Edits to a minibinder against a Terrabacteria RNA-binding protein

The target is an RNA-binding protein from the Terrabacteria group, possibly a single domain of it: MRLDKYLKNVGIVKRRTLAKRLSDEGNVRVNGSIAKPSSDVKPGDRIRLQIGMQTAEYEVLELSERAVPKSEREGYARMVHSERARPLNDL

The starting binder is: GPLDPAKLIKIVKKIAKKGKKGIVDIEDVIEEYRDGKIKPFELLQYSVQIFLKKYSLKLFIEVLKMLIDALADSPEAKEYLKKILKKAKEQQ

Folding the sequences together gives this model.
């Protein structure tokens, strides 16, 4: 399944256009490699997403061809790591 | 004077668009500022971090010079940016 469609359908990002922009800017990795919006994702893959100062890692559990209701999202993606960068005071 | 958020937002958006890198990240931290989640100086710090991560060292040094020029009315911002610039030049 396309990465941008997966991220939108499981609710990791609100819009497919945001998922595309994040991927095009190098903010998304699949199994450690920078991914394109069209990159294929499958169950068991690890997705690392960075937006602003936030970084999150997800395990792909199940694919959906349609938007997943908020209450059901835990069956499709599992957050395995989350962090926020601290303000830069010095190099 | 105090750091002017309107000037800061204007210059960091201009830099991100010109460099074609970090646009979505800069937009995200600006939104955090507008939502009251971070303070004006934190917006500056996070913007500098985004540019450090996204740009080469050479381009990052030029970004710091642009920020110093644009934010010269803020002694606190100027002092911070000059400190970072000095350290960045030492790594060149």
């Amino acid at each position: 399944m396309r990465l941008d469609k997966y991220l939108k359908n499981v609710g990791i990002v609100k819009r497919r256009t945001l998922a595309k922009r994040l991927s095009d800017e190098g903010n998304v990795r699949v199994n450690g490699s920078i991914a394109k919006p069209s990159s294929d994702v499958k169950p068991g893959d690890r997705i690392r997403l960075q937006i602003g100062m936030q970084t999150a890692e997800y395990e792909v559990l199940e694919l959906s061809e349609r938007a997943v209701p908020k209450s059901e999202r835990e069956g499709y993606a599992r957050m395995v790591h989350s962090e926020r960068a601290r303000p830069l005071n010095d190099l | 004077g105090p750091l002017d958020p309107a000037k800061l937002i204007k210059i960091v958006k201009k830099i991100a668009k010109k460099g074609k890198k970090g646009i979505v990240d800069i937009e995200d931290v600006i939104e955090e500022y507008r939502d009251g989640k971070i303070k004006p100086f934190e917006l500056l710090q996070y913007s500098v971090q985004i540019f450090l991560k996204k740009y080469s060292l050479k381009l990052f040094i030029e970004v710091l010079k642009m920020l110093i020029d644009a934010l010269a009315d803020s002694p606190e911002a100027k002092e911070y940016l000059k400190k970072i610039l000095k350290k960045a030049k030492e790594q060149q």

All structures and binding effects here come from computation, not experiment.

Trial 1. D25L/E42R is strongly disfavored by the calculation. Binder D25, in helix 2, hydrogen-bonds to target N27 and the backbone of G52, though it sits near the like-charged target E25. Binder E42, in helix 3, only grazes target P87. Leucine gives up those hydrogen bonds and arginine reverses a charge, but the variant cannot be placed reliably, so the effects cannot be separated.

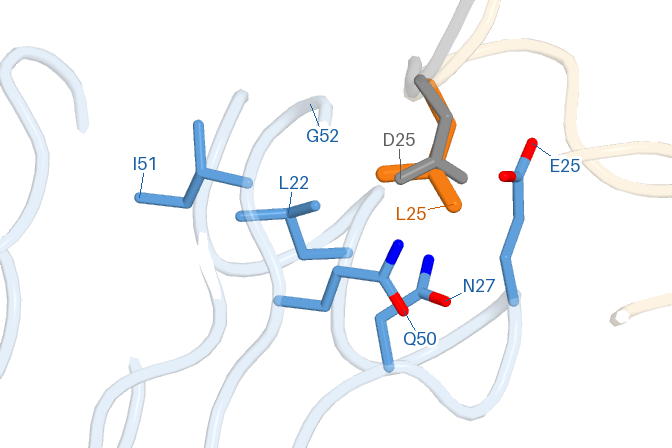
D25L, with the old side chain in gray, the new one in orange, and target L22, E25, N27 and Q50 to G52 in blue. Only one of the repeated predictions is pictured each time, with dashes for its possible hydrogen bonds; the text follows the consensus of the predictions, so the two can differ.

Trial 2. Q49L/I84M is much less likely to bind, by the model. Binder Q49, in helix 3, lies against target M53, P87 and L88 and hydrogen-bonds to the backbone of R86 and L88. Leucine keeps only M53. In helix 5, M84 retains target L91 but loses D90. Binder Q45 and Y80 also lose their bonds to the target L88 backbone. Despite new hydrogen bonds elsewhere, the hold on the target's C-terminal tail loosens, a plausible cause of the drop.

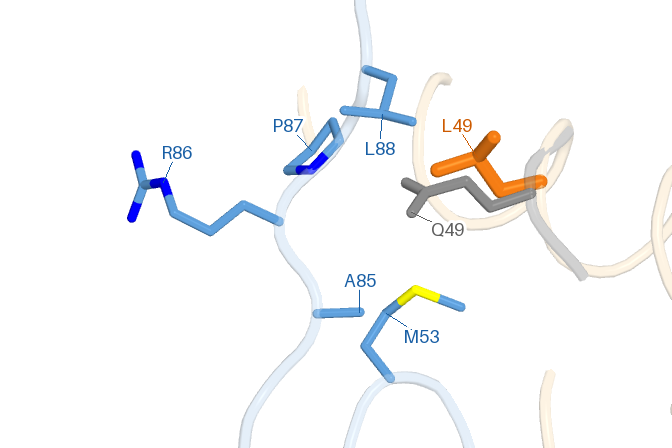
Q49L beside target M53 and A85 to L88.

Trial 3. The calculation favors D28I/V29I. In helix 2, I28 rests against target I51 and G52 as the aspartate did, while I29 settles onto target M53, which valine hardly reached. Greasy side chains probably suit this largely nonpolar patch, though neither edit is tested alone. Binder V24 also gains target R21, binder D25 no longer crowds target E25, and binder Y46 trades contact with target R84 for a hydrogen bond to the A85 backbone. This becomes the working design.

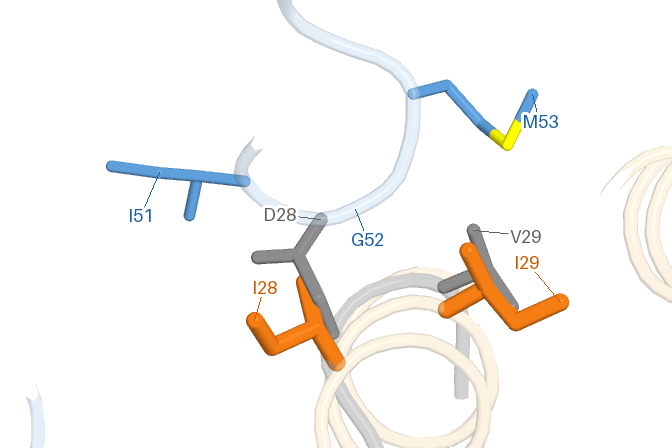
D28I and V29I beside target I51, G52 and M53.

Trial 4. With D25S/Y46I/F60Y, the model makes binding far less likely. Serine shortens the side chain that bonds to target N27 and G52. Isoleucine removes the helix 3 tyrosine that spans target M53 and P87 and bonds to the A85 backbone. Binder F60, in helix 4, only brushes target L91. No dependable complex emerges to show which change matters.

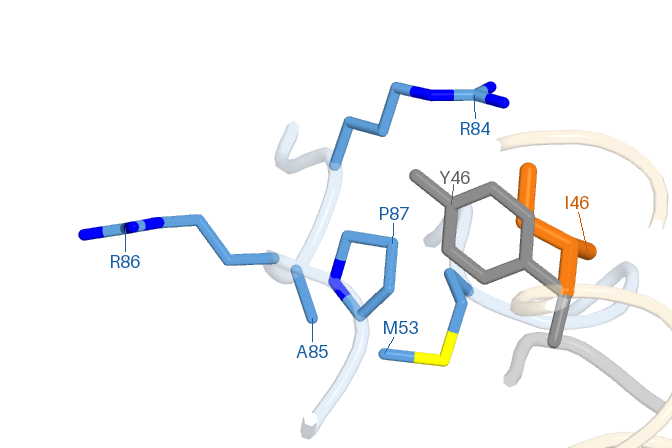
Y46I beside target M53 and R84 to P87.

Trial 5. I23R/Q49M is neither favored nor disfavored by the calculation. Binder position 23 bonds to target E25 through its backbone, which arginine preserves. M49 loses glutamine's hydrogen bonds but lies along target M53, R86, P87 and L88. Unlike leucine in trial 2, it stays with the tail, suggesting that a long, unbranched side chain can make up for the missing bonds. The working design is unchanged.

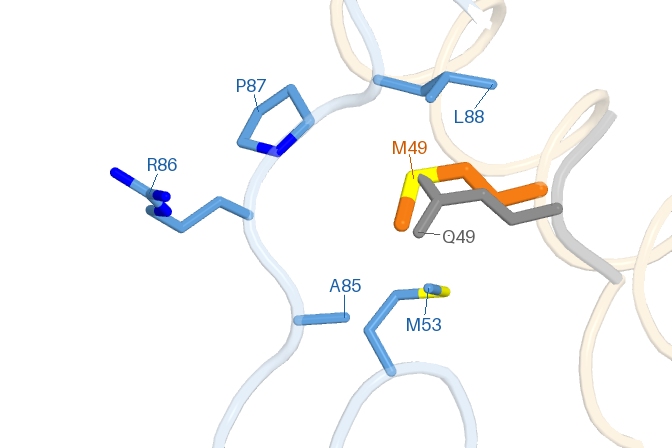
Q49M beside target M53 and A85 to L88.

Trial 6. V24K/Y46W is heavily disfavored by the calculation. Binder V24 nestles against R21, L22 and E25 on a target helix, where lysine would bring a positive charge near R21. Tryptophan at binder position 46 remains aromatic but is bulkier and lacks tyrosine's hydroxyl. Either could spoil the fit, and the variant's position is too uncertain to tell.

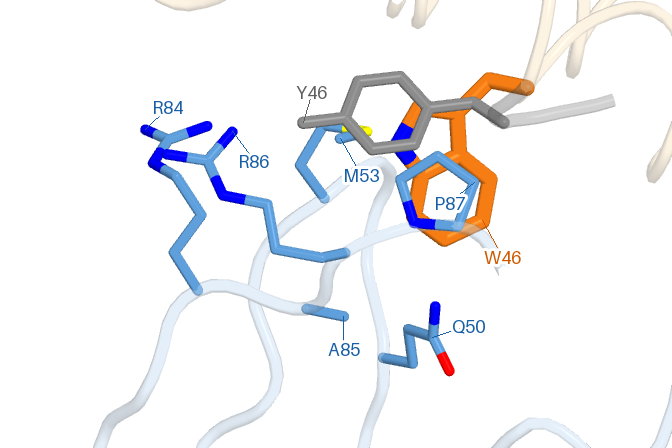
Y46W beside target Q50, M53 and R84 to P87.

Trial 7. By the model, I23K/D25L/Q91K is more likely to bind. Binder L25 exchanges aspartate's hydrogen bonds for close contact with target N27, Q50, I51 and G52, and binder I29 now meets G52 too. K23 keeps the backbone bond to target E25, and K91, in helix 5, skims target L91 as glutamine did. The contacts point to leucine extending the nonpolar patch, though it is not isolated. D25L also appeared in trial 1, so that loss may reflect E42R or the absence of I28 and I29. All three edits enter the working design.

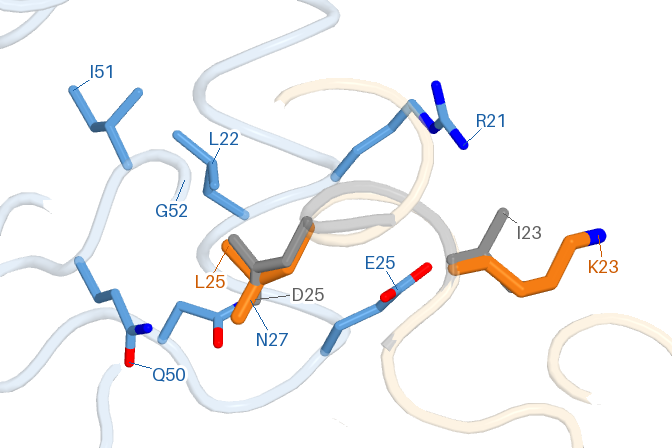
D25L and I23K beside target R21, L22, E25, N27 and Q50 to G52.

Trial 8. The calculation strongly disfavors V24A/E42R/Q45R. Alanine trims the binder's contact with the target helix, and the charge reversal near target P87 returns. Binder Q45, in helix 3, rests on P87 and hydrogen-bonds to target N89 and the L88 backbone. Arginine is longer and its side chain cannot accept hydrogen bonds, so it may fit poorly there. The model finds no convincing placement.

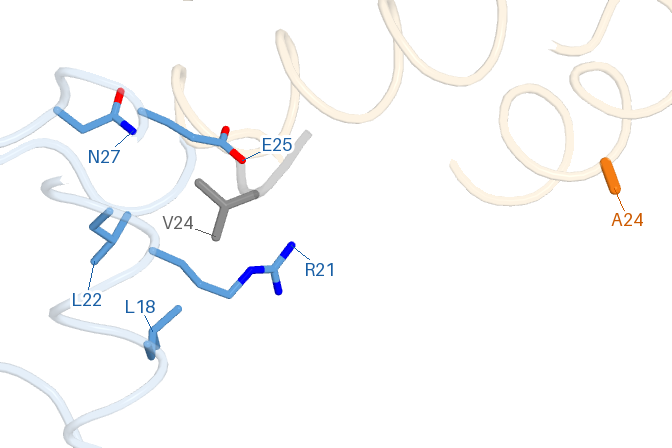
V24A, overlaid on the earlier design's pose, with target L18, R21, L22, E25 and N27.

Trial 9. E32V/Q45M comes out far less likely to bind, by the model. Valine removes the salt bridge from binder E32, in helix 2, to target R84. Methionine could still cover target P87 but cannot reproduce glutamine's bonds to L88 and N89. The predicted complex is unreliable, and either polar loss could be responsible.

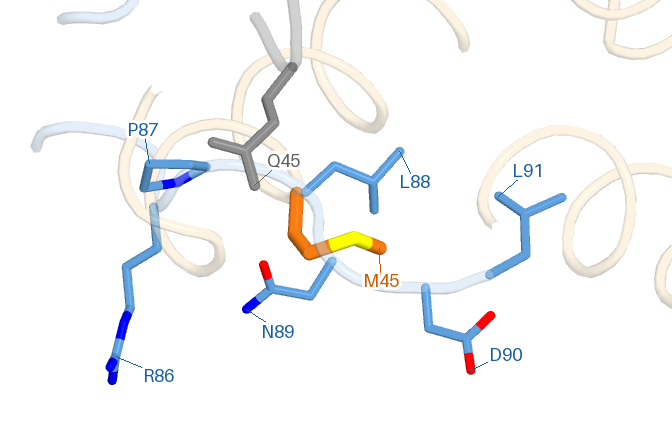
Q45M, overlaid on the earlier design's pose, with target R86 to L91.

Trial 10. E32R/K83M/K91S is sharply disfavored by the calculation. Arginine puts a like charge where the binder paired with target R84. In helix 5, methionine replaces a lysine that bonds to the target N89 backbone and leans on D90, while serine replaces one with little target contact. Repulsion from R84 is a reasonable suspect, but there is no trustworthy structure to check.

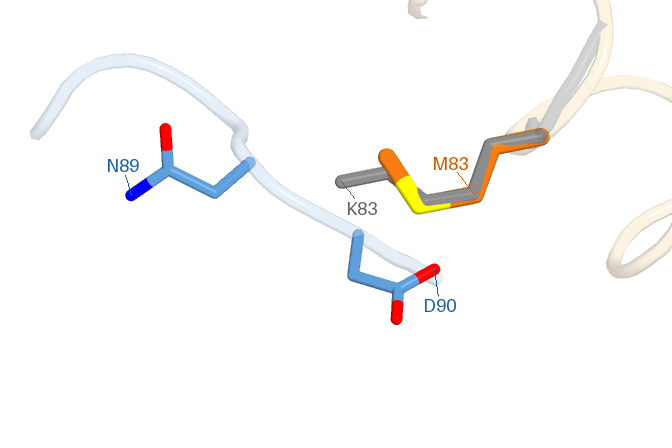
K83M, overlaid on the earlier design's pose, with target N89 and D90.

Trial 11. For Y46H/K54G, binding is much less likely, by the model. Histidine offers a smaller, more polar ring to target M53 and P87. Glycine removes the binder K54 side chain, which bonds to target N27 and the E25 backbone, and may also loosen helix 3. The variant finds no settled position, leaving both explanations open.

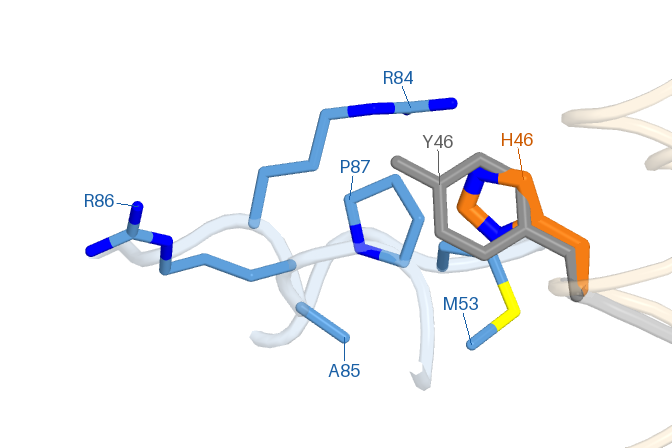
Y46H, overlaid on the earlier design's pose, with target M53 and R84 to P87.

Trial 12. The calculation weighs heavily against V24I/E32D/Q45E. Binder I24 keeps valine's contacts and adds target L18. D32 keeps the charge but loses target R84, probably because it is shorter. E45 stays on target P87 but, lacking glutamine's amide donor, no longer bonds to L88 or N89. Binder Y46, Q49 and Y80 also lose bonds to the tail's backbone. The damage appears to lie along the tail rather than at position 24.

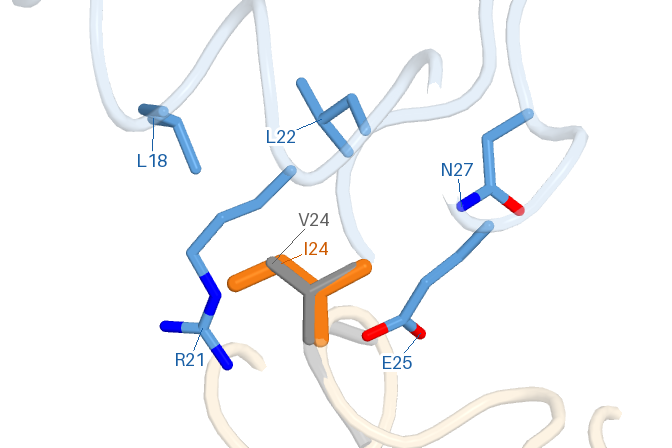
V24I beside target L18, R21, L22, E25 and N27.

Trial 13. K23Y/E32Q/I84D is far less likely to bind, by the model. Tyrosine could in principle keep the backbone bond to target E25. Glutamine, however, removes the charge facing target R84, and aspartate replaces the binder's nonpolar contact with target D90 and L91, bringing two acids together. These remain chemical inferences, since the complex is not predicted with confidence.

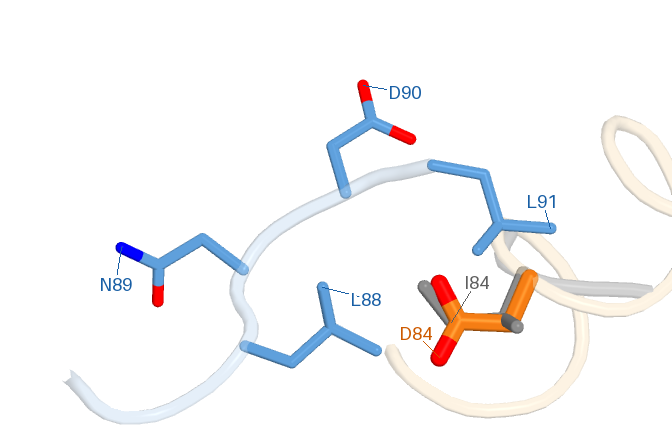
I84D, overlaid on the earlier design's pose, with target L88 to L91.

Trial 14. V24H/L25T/Y46S is strongly disfavored by the calculation. Each edit makes a contact more polar: histidine facing target L22, threonine facing I51 and G52, and serine facing M53 and P87. The last two also shrink the side chain. Lost nonpolar contact may explain the result, though the variant has no reliable placement.

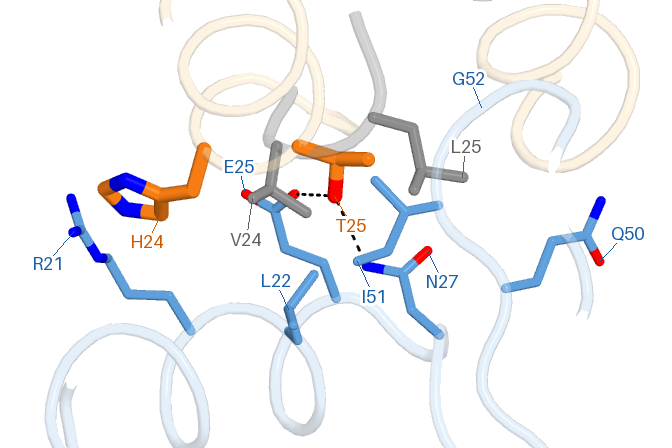
L25T and V24H beside target R21, L22, E25, N27 and Q50 to G52.

Trial 15. The model makes Q45R/V48F/L52E much less likely to bind. All three edits lie in helix 3, facing the tail. Arginine again displaces the glutamine bonded to target L88 and N89, phenylalanine adds bulk where valine just grazed L88, and glutamate puts a charge where leucine met target L91. Without a credible complex, no single edit can be blamed.

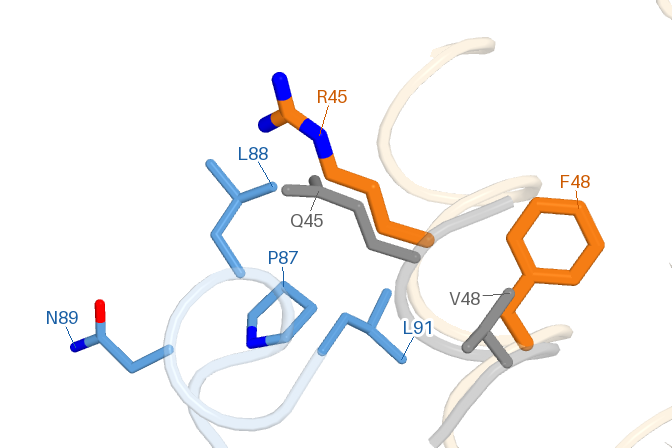
Q45R and V48F beside target P87, L88, N89 and L91.

Trial 16. Q49K/K53Q/I84M is about as likely to bind as the working design, by the model. Binder K49 contacts target A85 and L88 and still bonds to the R86 backbone, but gives up M53, P87 and the L88 bond. Binder Q53 keeps lysine's hydrogen bond to target Q50, and M84 keeps target D90 and L91. Neighboring contacts shift both ways. Methionine's tolerance here suggests that Q49L was the costlier edit in trial 2. Nothing is carried forward.

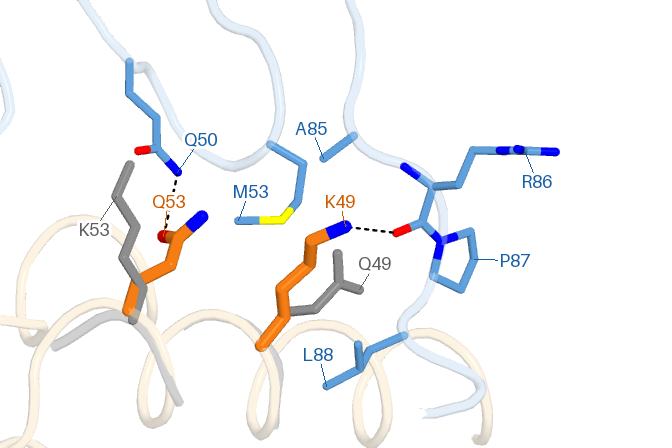
Q49K and K53Q beside target Q50, M53 and A85 to L88.

Trial 17. I38Q/Y46M/Y80Q is greatly disfavored by the calculation. Binder I38, in a loop, makes only glancing contact with target R84. The other edits remove the tyrosines that hold the tail: Y46 at target A85 and P87, and Y80, in helix 5, which lies against L88 and N89 and bonds to the L88 backbone. Flexible replacements probably support the tail less well, but the predicted arrangement is too uncertain to show it.

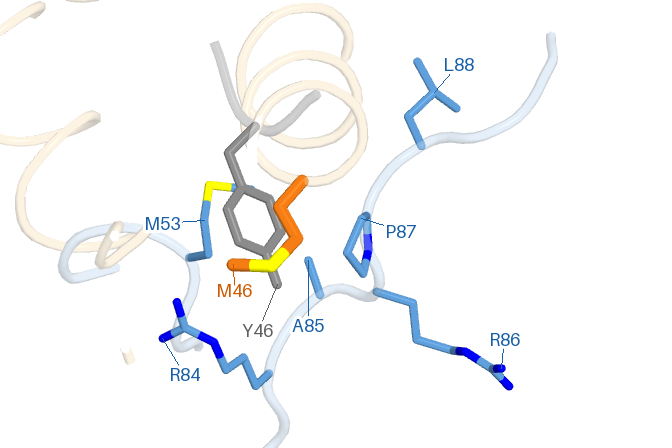
Y46M, overlaid on the earlier design's pose, with target M53 and R84 to L88.

Trial 18. With E27R/I29V/Q45S, binding becomes far less likely, by the model. Binder R27 loses glutamate's salt bridge to target R21, V29 no longer holds target G52 and M53, and S45 has no lasting contact with the tail. The binder shifts, pulling its I28 off target I51 and its Q49 off target P87. Charge reversal and shorter side chains may all contribute.

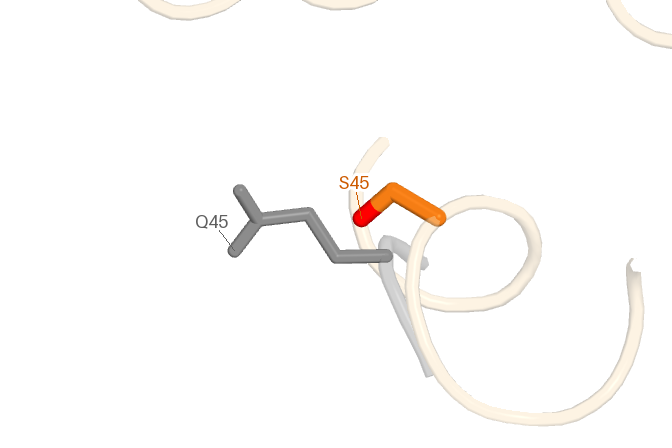
Q45S, with the old binder overlaid on the new pose and no target residue near enough to draw.

The best design overall is the working design from trial 7, which carries I23K/D25L/D28I/V29I/Q91K and has a confidently predicted interface: GPLDPAKLIKIVKKIAKKGKKGKVLIEIIIEEYRDGKIKPFELLQYSVQIFLKKYSLKLFIEVLKMLIDALADSPEAKEYLKKILKKAKEKQ

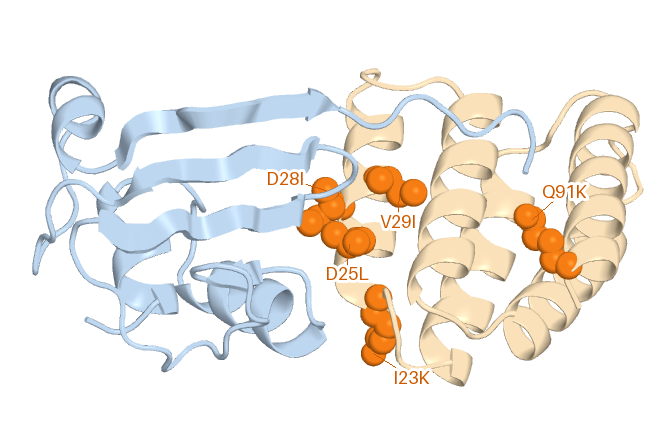
The final complex, with the target in pale blue, the binder in pale orange and side chains that differ from the start as orange spheres.

The predictions favor a nonpolar face on binder helix 2: valine at 24 against the target helix, and leucine at 25 with isoleucines at 28 and 29 over target Q50 to M53. They favor glutamates at binder positions 27 and 32, paired with target R21 and R84, and lysine at 54, bonded to target E25 and N27.

Along the target's tail, the predictions favor binder Q45, Y46 and Y80 for both contact and backbone hydrogen bonds, with nonpolar residues at 52 and 84 against target L91. Binder K83 and K87 remain beside target D90. Position 49 appears to need a long, unbranched side chain, such as glutamine, methionine or lysine, while position 23, acting through its backbone, accepts isoleucine, arginine or lysine.

The changes to avoid, on these predictions, are positive charges facing target R21 or R84, small or polar residues in the nonpolar patches, and substitutions at binder Q45, Y46 or E32, each of which appears only in strongly disfavored variants. Because every trial combines edits, these preferences are inferred from patterns rather than established one residue at a time.